User: A phenylalanine on a helix marks the binding site of this target, an EthD domain-containing protein.

Target sequence: MPAIITVAYPRPSGEVKFDLQYYLDKHMPLVSKTWGPSGLKSWTITEHSEGPYVIQAILQWESAGAFGTAAATEGGKEIFADVPNFTDLQPIVLTGEVKGTWSA

Starting minibinder, 89 residues: SAEDRKLISPEEKARLLQEMEDIYNNVLKEYESLGGKDKNLKKILFSLRFMIALAKSMSYAKHARAFAKAVAEFAREMLAKKRAARAAQ

Co-folded model of the target and the binder:
Amino acid sequence: MPAIITVAYPRPSGEVKFDLQYYLDKHMPLVSKTWGPSGLKSWTITEHSEGPYVIQAILQWESAGAFGTAAATEGGKEIFADVPNFTDLQPIVLTGEVKGTWSA
Amino acid sequence: SAEDRKLISPEEKARLLQEMEDIYNNVLKEYESLGGKDKNLKKILFSLRFMIALAKSMSYAKHARAFAKAVAEFAREMLAKKRAARAAQ
């Protein structure tokens, strides 16, 4: 069953510290290299000018199980160690199995 | 397999999350004992909080258990790297 992992970074009351250039040029390529072979199918990043979140990442996975396995590897540790390099925001994380889809 | 899709009980999930919080708190105690200014410990604490957020989203027992072990290993490895770096100064 395909799964979507959502990572959303809350808008702080003060200055937003999120290095989007590093995130797109360094962090997400590391994620692709590390987890692509393990069942990560795609990622999409949105930047939000208003609302409770400033950045949202949507990761499409082969399954929730594939994500769970990949997250527990040495490669996962490298990814989690990299997060302080682009932000001090603590995200929320949602994991859901896909129950429907449509595309044009 | 059926075992790979077994959901974690609320009780076991709470226990695993508490173990990860205990790891976080031990690193926090070291950070505070050094005056709350060590940038590497601050990064480790941040990464651990991120990993705990991920653990909260996990539903399968096999993966939640493996991830909790990975959190413990991450903390141990990152602290060992910091200790080696200080010794080299």
């Amino acid at each position: 069953m395909p799964a979507i992992i959502t990572v959303a970074y809350p808008r702080p009351s003060g200055e937003v510290k999120f290095d989007l250039q590093y995130y797109l040029d360094k962090h997400m390529p590391l994620v692709s290299k590390t987890w692509g072979p393990s069942g990560l199918k795609s990622w999409t990043i949105t930047e939000h000018s208003e609302g409770p979140y400033v950045i949202q990442a949507i990761l499409q996975w082969e399954s929730a199980g594939a994500f769970g396995t990949a997250a527990a590897t040495e490669g996962g540790k490298e990814i989690f160690a990299d997060v302080p390099n682009f932000t001090d925001l603590q995200p929320i994380v949602l994991t859901g199995e896909v129950k429907g889809t449509w595309s044009a | 397999s059926a075992e790979d899709r077994k959901l974690i009980s609320p009780e076991e999930k709470a226990r695993l999350l508490q173990e990860m919080e205990d790891i976080y708190n031990n690193v926090l105690k070291e950070y505070e004992s050094l005056g709350g200014k060590d940038k590497n410990l601050k990064k480790i604490l941040f990464s651990l909080r991120f990993m705990i957020a991920l653990a909260k989203s996990m539903s399968y027992a096999k993966h939640a258990r493996a991830f909790a072990k990975a959190v413990a290993e991450f903390a141990r490895e990152m602290l060992a790297k910091k200790r080696a770096a200080r010794a080299a100064q």

How do they meet?

Reply: The binder's second and third helices lie across that phenylalanine, target F80, and the neighboring helices, loops and strands. Every structure and binding effect here is computed rather than measured. Each candidate adds a binder mutation to the baseline, the best design so far.

User: Binder F50, in helix 2, rests against target V7, Y9, F80, V83 and P91. Is binding gained or reduced with F50->T?

Reply: Gained, by prediction, so T50 enters the baseline. It keeps target P91 and hydrogen-bonds to Q90 through both backbone and side chain. A small polar residue may suit this loop edge better than a bulky ring.

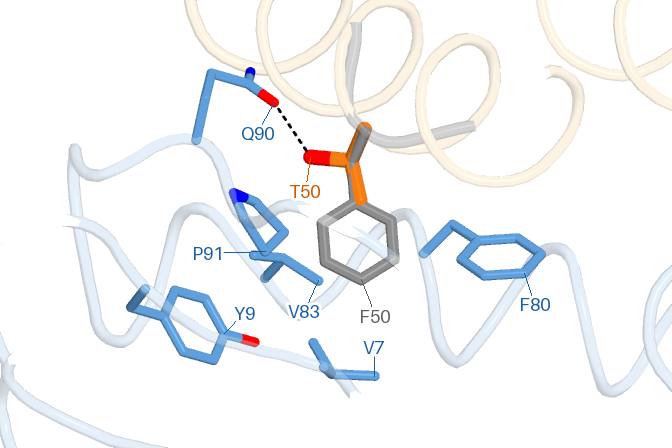
F50->T, with the old side chain gray, the new one orange, and target V7, Y9, F80, V83, Q90 and P91 blue. The close-ups each come from a single predicted structure, whose polar contacts are dashed; the discussion ignores those that don't recur across predictions.

User: In helix 3, binder A70 touches target A72. Would A70->E make a stronger or weaker candidate?

Reply: Weaker, the prediction suggests, so A70 stays. Glutamate hydrogen-bonds to the backbone of target A72, T73 and K77, but binder F46 loses contact with target V83, L89 and Q90. That loss, or added negative charge in the region of target E74, may outweigh the new bonds.

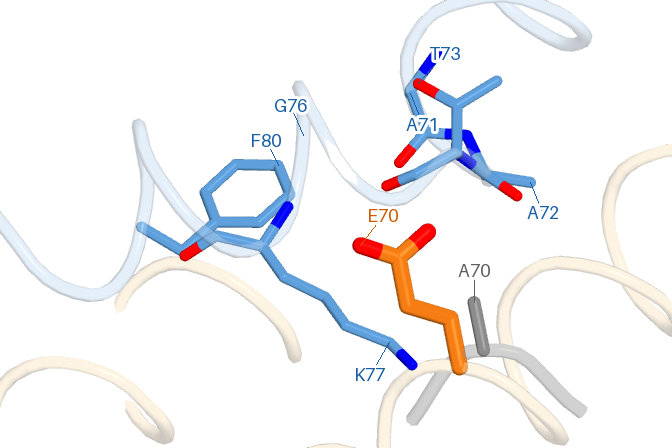
A70->E beside target A72, T73 and K77.

User: Binder L54, in helix 2, meets target F67, F80 and V93. After L54->V, does the binder attach better?

Reply: Yes, it is predicted to, and V54 is carried forward. Valine touches the same hydrophobic residues, while binder T50 loses a hydrogen bond to target Q90. The contacts don't explain the gain.

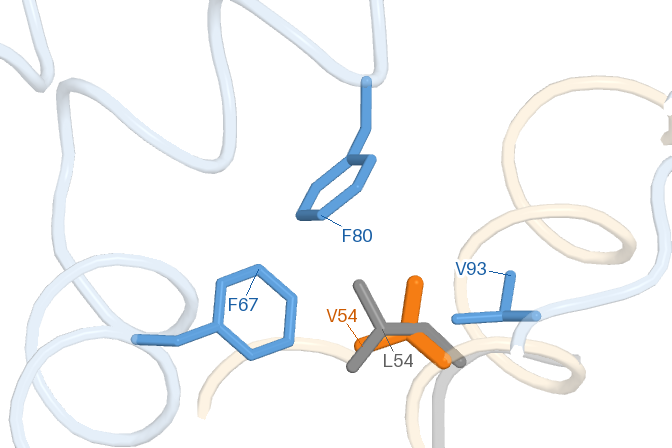
L54->V beside target F67, F80 and V93.

User: Binder E77, in helix 3, forms a salt bridge with target K77 but lies near the like-charged E74. Does E77->D gain or lose binding?

Reply: Neither; predicted binding is unchanged, and E77 stays. The shorter aspartate loses the bridge and remains near target E74, suggesting that this bridge contributes little.

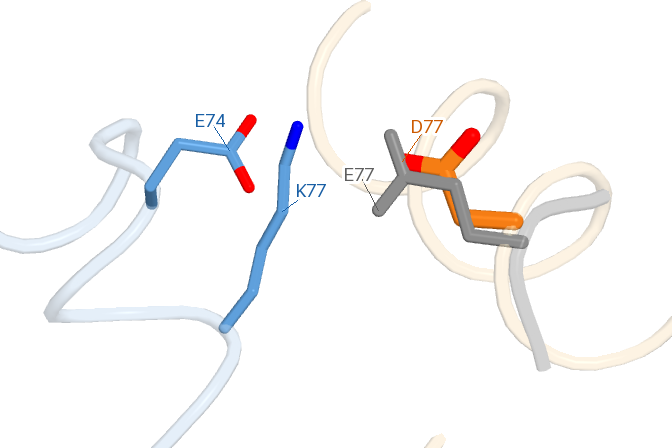
E77->D near target E74 and K77.

User: In the baseline, binder F46 on helix 2 lies against target P84 and D88. Would F46->I be stronger or weaker?

Reply: Stronger, as modelled, so I46 joins T50 and V54. Isoleucine keeps both contacts, while binder R49 gains a hydrogen bond to target Q90 and binder A53 meets target P91. The smaller side chain may let the helix settle against this loop.

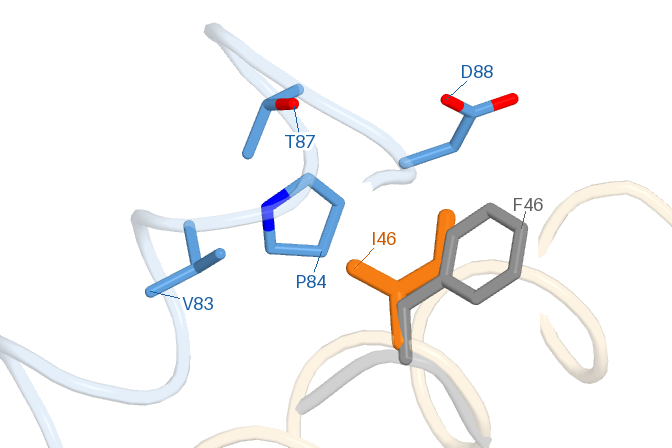
F46->I beside target V83, P84, T87 and D88.

User: With binder A53 of helix 2 now touching target P91, does A53->S improve attachment?

Reply: No, it is expected to be about as before, so A53 stays. Serine hydrogen-bonds to target Q90 and the backbone of P91, perhaps only repaying the cost of taking its hydroxyl out of water.

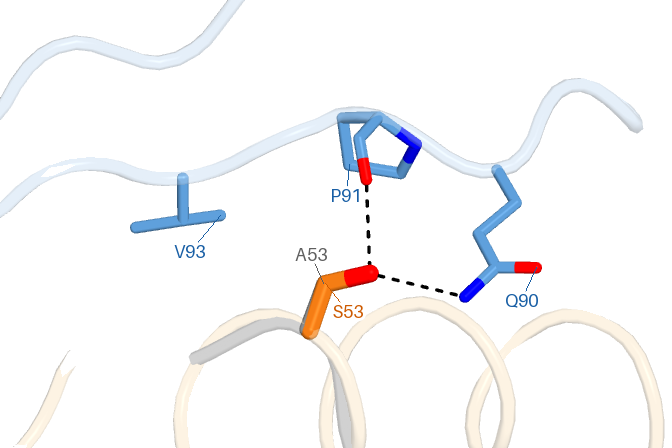
A53->S near target Q90, P91 and V93.

User: Back at binder A70, next to target A72, is binding gained or reduced with A70->T?

Reply: Neither, by prediction, and the baseline holds. Threonine keeps target A72 and also reaches K77, a contact apparently too modest to matter.

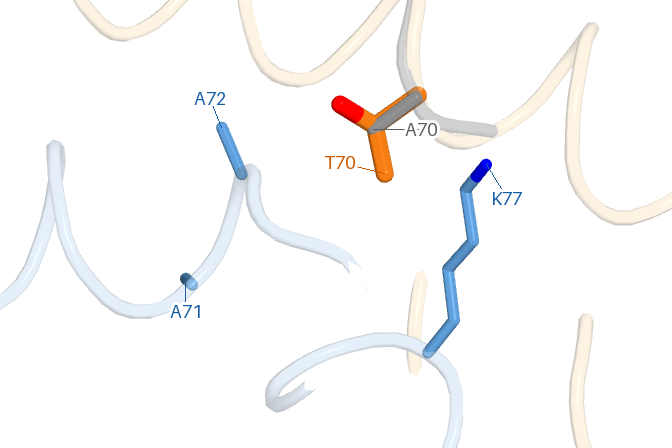
A70->T beside target A71, A72 and K77.

User: Binder S47, in helix 2, hydrogen-bonds to the backbone of target F80. Is S47->A a stronger or weaker candidate?

Reply: It seems equivalent in the prediction, so S47 stays. Alanine lacks the hydroxyl and only grazes target F80, A81 and P84, suggesting that the bond is dispensable.

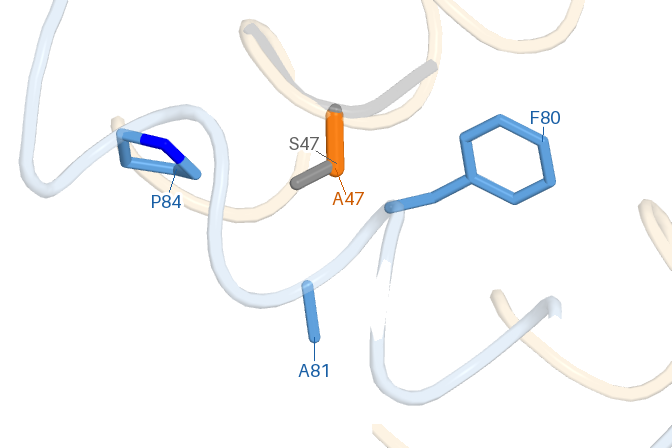
S47->A near target F80, A81 and P84.

User: The binder's own F67, in helix 3, contacts target A71, A72 and F80. Does it attach better after F67->L?

Reply: No, computed binding is about the same, and F67 stays. Leucine keeps target A71 and A72 but loses F80. Binder A53 leaves target P91, while binder M58 gains target F67 and G68, so the changes may cancel.

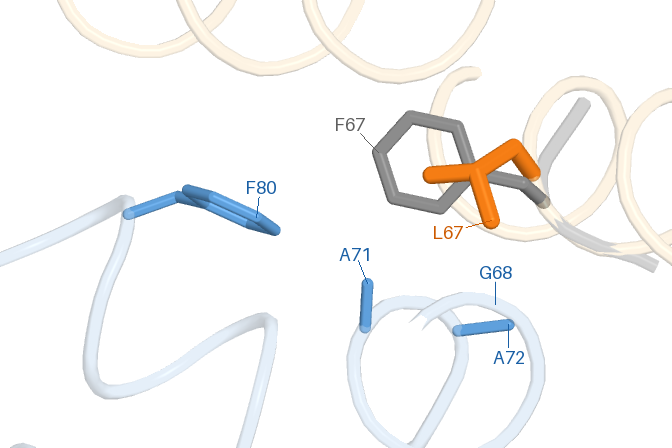
F67->L beside target G68, A71, A72 and F80.

User: Binder E77 still pairs with target K77 near E74. Does binding rise or fall with E77->I?

Reply: Neither, as modelled, so the baseline stands. Isoleucine makes no lasting target contact, while binder E73 settles against target K77. Removing an attraction and a repulsion together may balance out.

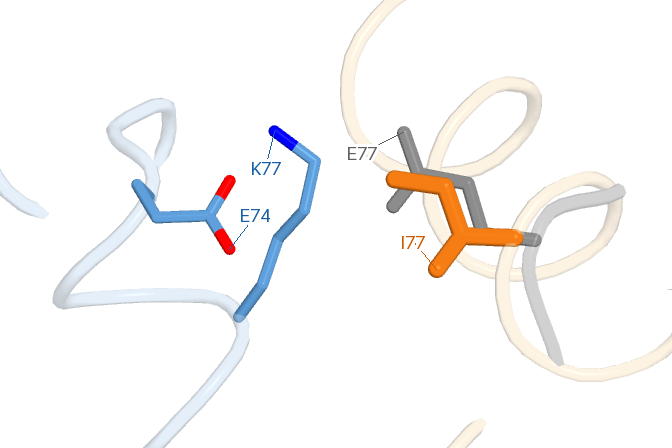
E77->I with target E74 and K77.

User: Binder M51, in helix 2, leans on target F80. Would M51->L be stronger or weaker?

Reply: Neither; predicted binding seems equivalent, and M51 stays. Leucine also meets target F80, so either hydrophobic side chain appears adequate against that ring.

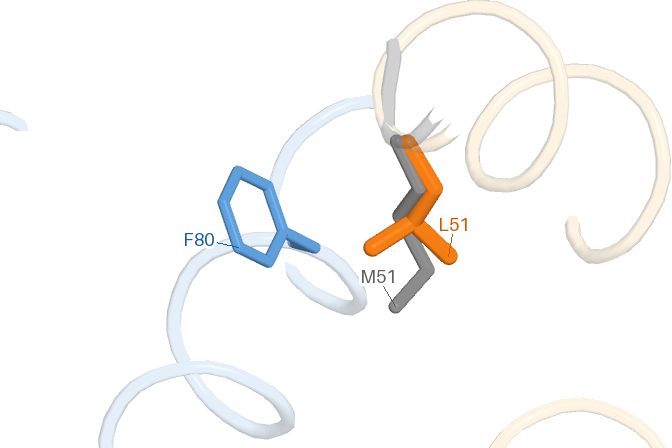
M51->L beside target F80.

User: Binder R49, in helix 2, lies along target Q90 and hydrogen-bonds to it. Is attachment better after R49->W?

Reply: No, it is predicted to be much as before, so R49 stays. Tryptophan touches target Q90 without the bond. Target V83 trades binder T50 for I46, and binder A53 loses target P91, apparently a reshuffle without net benefit.

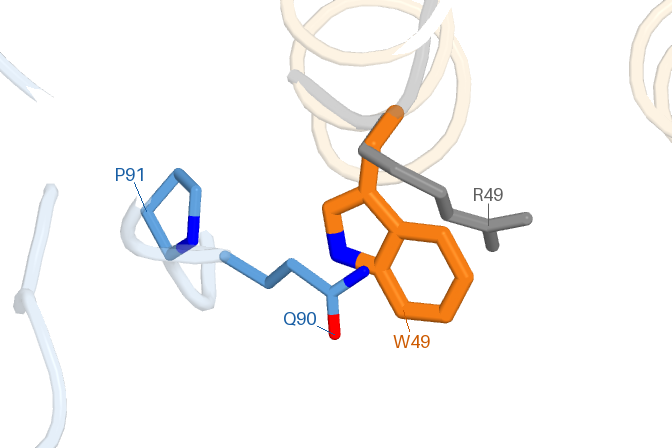
R49->W beside target Q90 and P91.

User: Binder S59, in the loop between helices 2 and 3, has no persistent target contact. Is binding gained or reduced with S59->G?

Reply: Neither, by prediction, and S59 stays. Glycine makes no stable contact either, which probably explains the indifference.

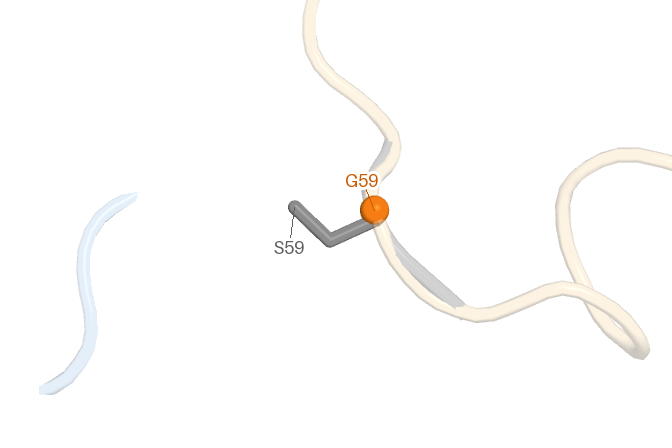
S59->G, with no target residue close enough to be drawn.

User: Binder V54 now touches target F67 and F80. Would V54->F make a stronger or weaker candidate?

Reply: An equivalent one, the prediction suggests, so V54 stays. The ring adds target V7 and V93, and binder M58 reaches target F67, but binder H63 loses its hydrogen bond to target G65. There seems to be room here, so small size alone cannot explain valine's advantage over leucine.

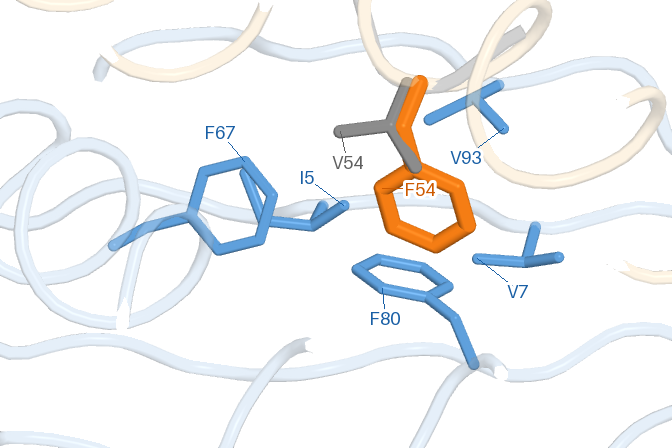
V54->F among target I5, V7, F67, F80 and V93.

User: Binder H63, in helix 3, touches target G65 and G68 and hydrogen-bonds to T69 and the G65 backbone. Does H63->N improve attachment?

Reply: No, modelled binding is about level, and H63 stays. Asparagine keeps target G68 and the T69 bond but loses G65. Binder Y60 now contacts that glycine, perhaps compensating.

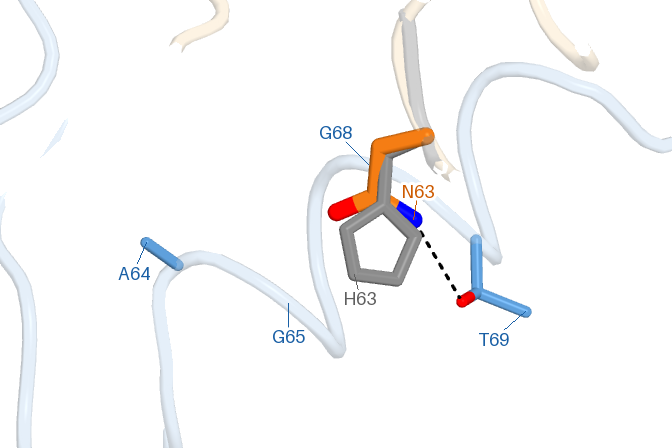
H63->N near target A64, G65, G68 and T69.

User: Binder S57, in helix 2, sits against target strand residues V93 and L94 and hydrogen-bonds to T95. Does S57->G gain or lose binding?

Reply: Neither, as computed, so S57 stays. Glycine loses the packing but bonds to target T95 through its backbone, which may be enough.

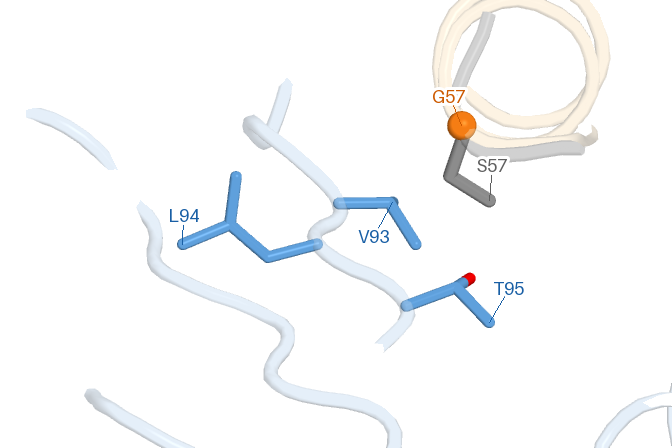
S57->G beside target V93, L94 and T95.

User: At binder A70, still against target A72, would A70->K be stronger or weaker?

Reply: It seems equivalent by prediction, and A70 stays. Lysine contacts target A72, T73 and K77 and forms a salt bridge with E74. Repulsion from target K77 may offset that attraction.

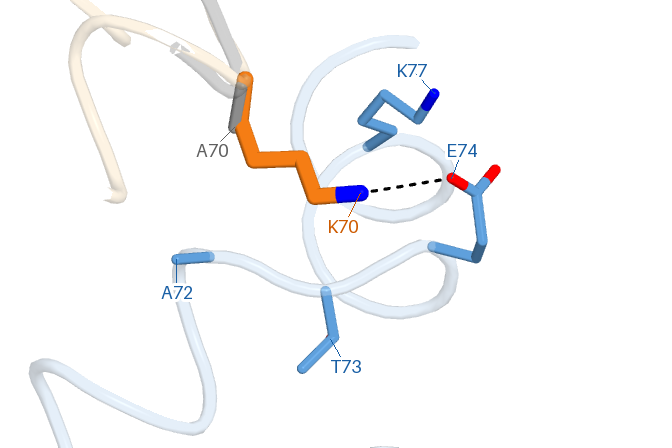
A70->K beside target A72, T73, E74 and K77.

User: Binder A66, in helix 3, just brushes target A72. Does the binder attach better after A66->E?

Reply: No, about as before in the prediction, so A66 stays. Glutamate only skims target T69 and A72, probably too peripheral to matter.

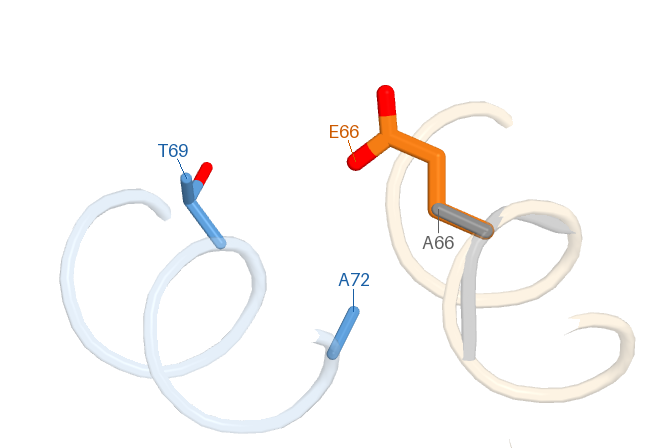
A66->E near target T69 and A72.

User: Which design is best overall?

Reply: F50->T + L54->V + F46->I, which is predicted to bind far better than the start, with a confidently modelled interface.

Its sequence: SAEDRKLISPEEKARLLQEMEDIYNNVLKEYESLGGKDKNLKKILISLRTMIAVAKSMSYAKHARAFAKAVAEFAREMLAKKRAARAAQ

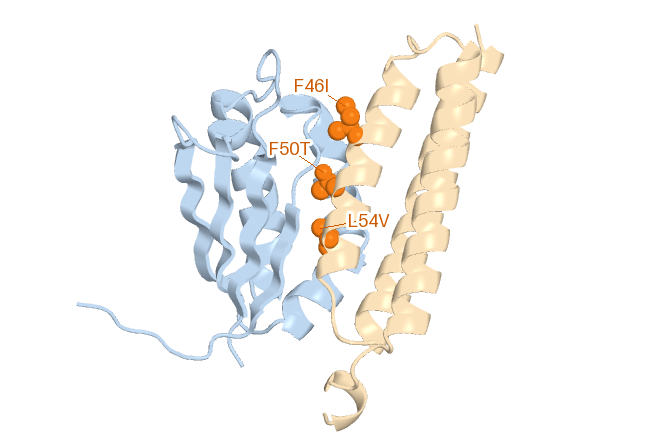
The whole complex, target pale blue and binder pale orange, with the side chains of F50->T + L54->V + F46->I as orange spheres.

User: What does this target want from a binder?

Reply: The predictions favor compact, branched side chains along binder helix 2: isoleucine at 46 against target P84 and D88, threonine at 50 against F80, V83 and P91, and valine at 54 against F67 and F80, though phenylalanine does about as well there. Hydrophobic binder residues 51 and 67 also cover target F80, and leucine is tolerated at either.

Around them, binder S47, R49, S57 and H63 supply hydrogen bonds, yet each appears individually replaceable. Binder R5 and Y60 meet target E97, and binder E73 and F74 meet target K77, though their importance is untested.

The predictions argue against phenylalanine at binder 46 or 50, leucine at 54 and glutamate at 70, where alanine, threonine and lysine fare alike. An extra hydrogen bond or salt bridge alone is no assurance of better predicted binding.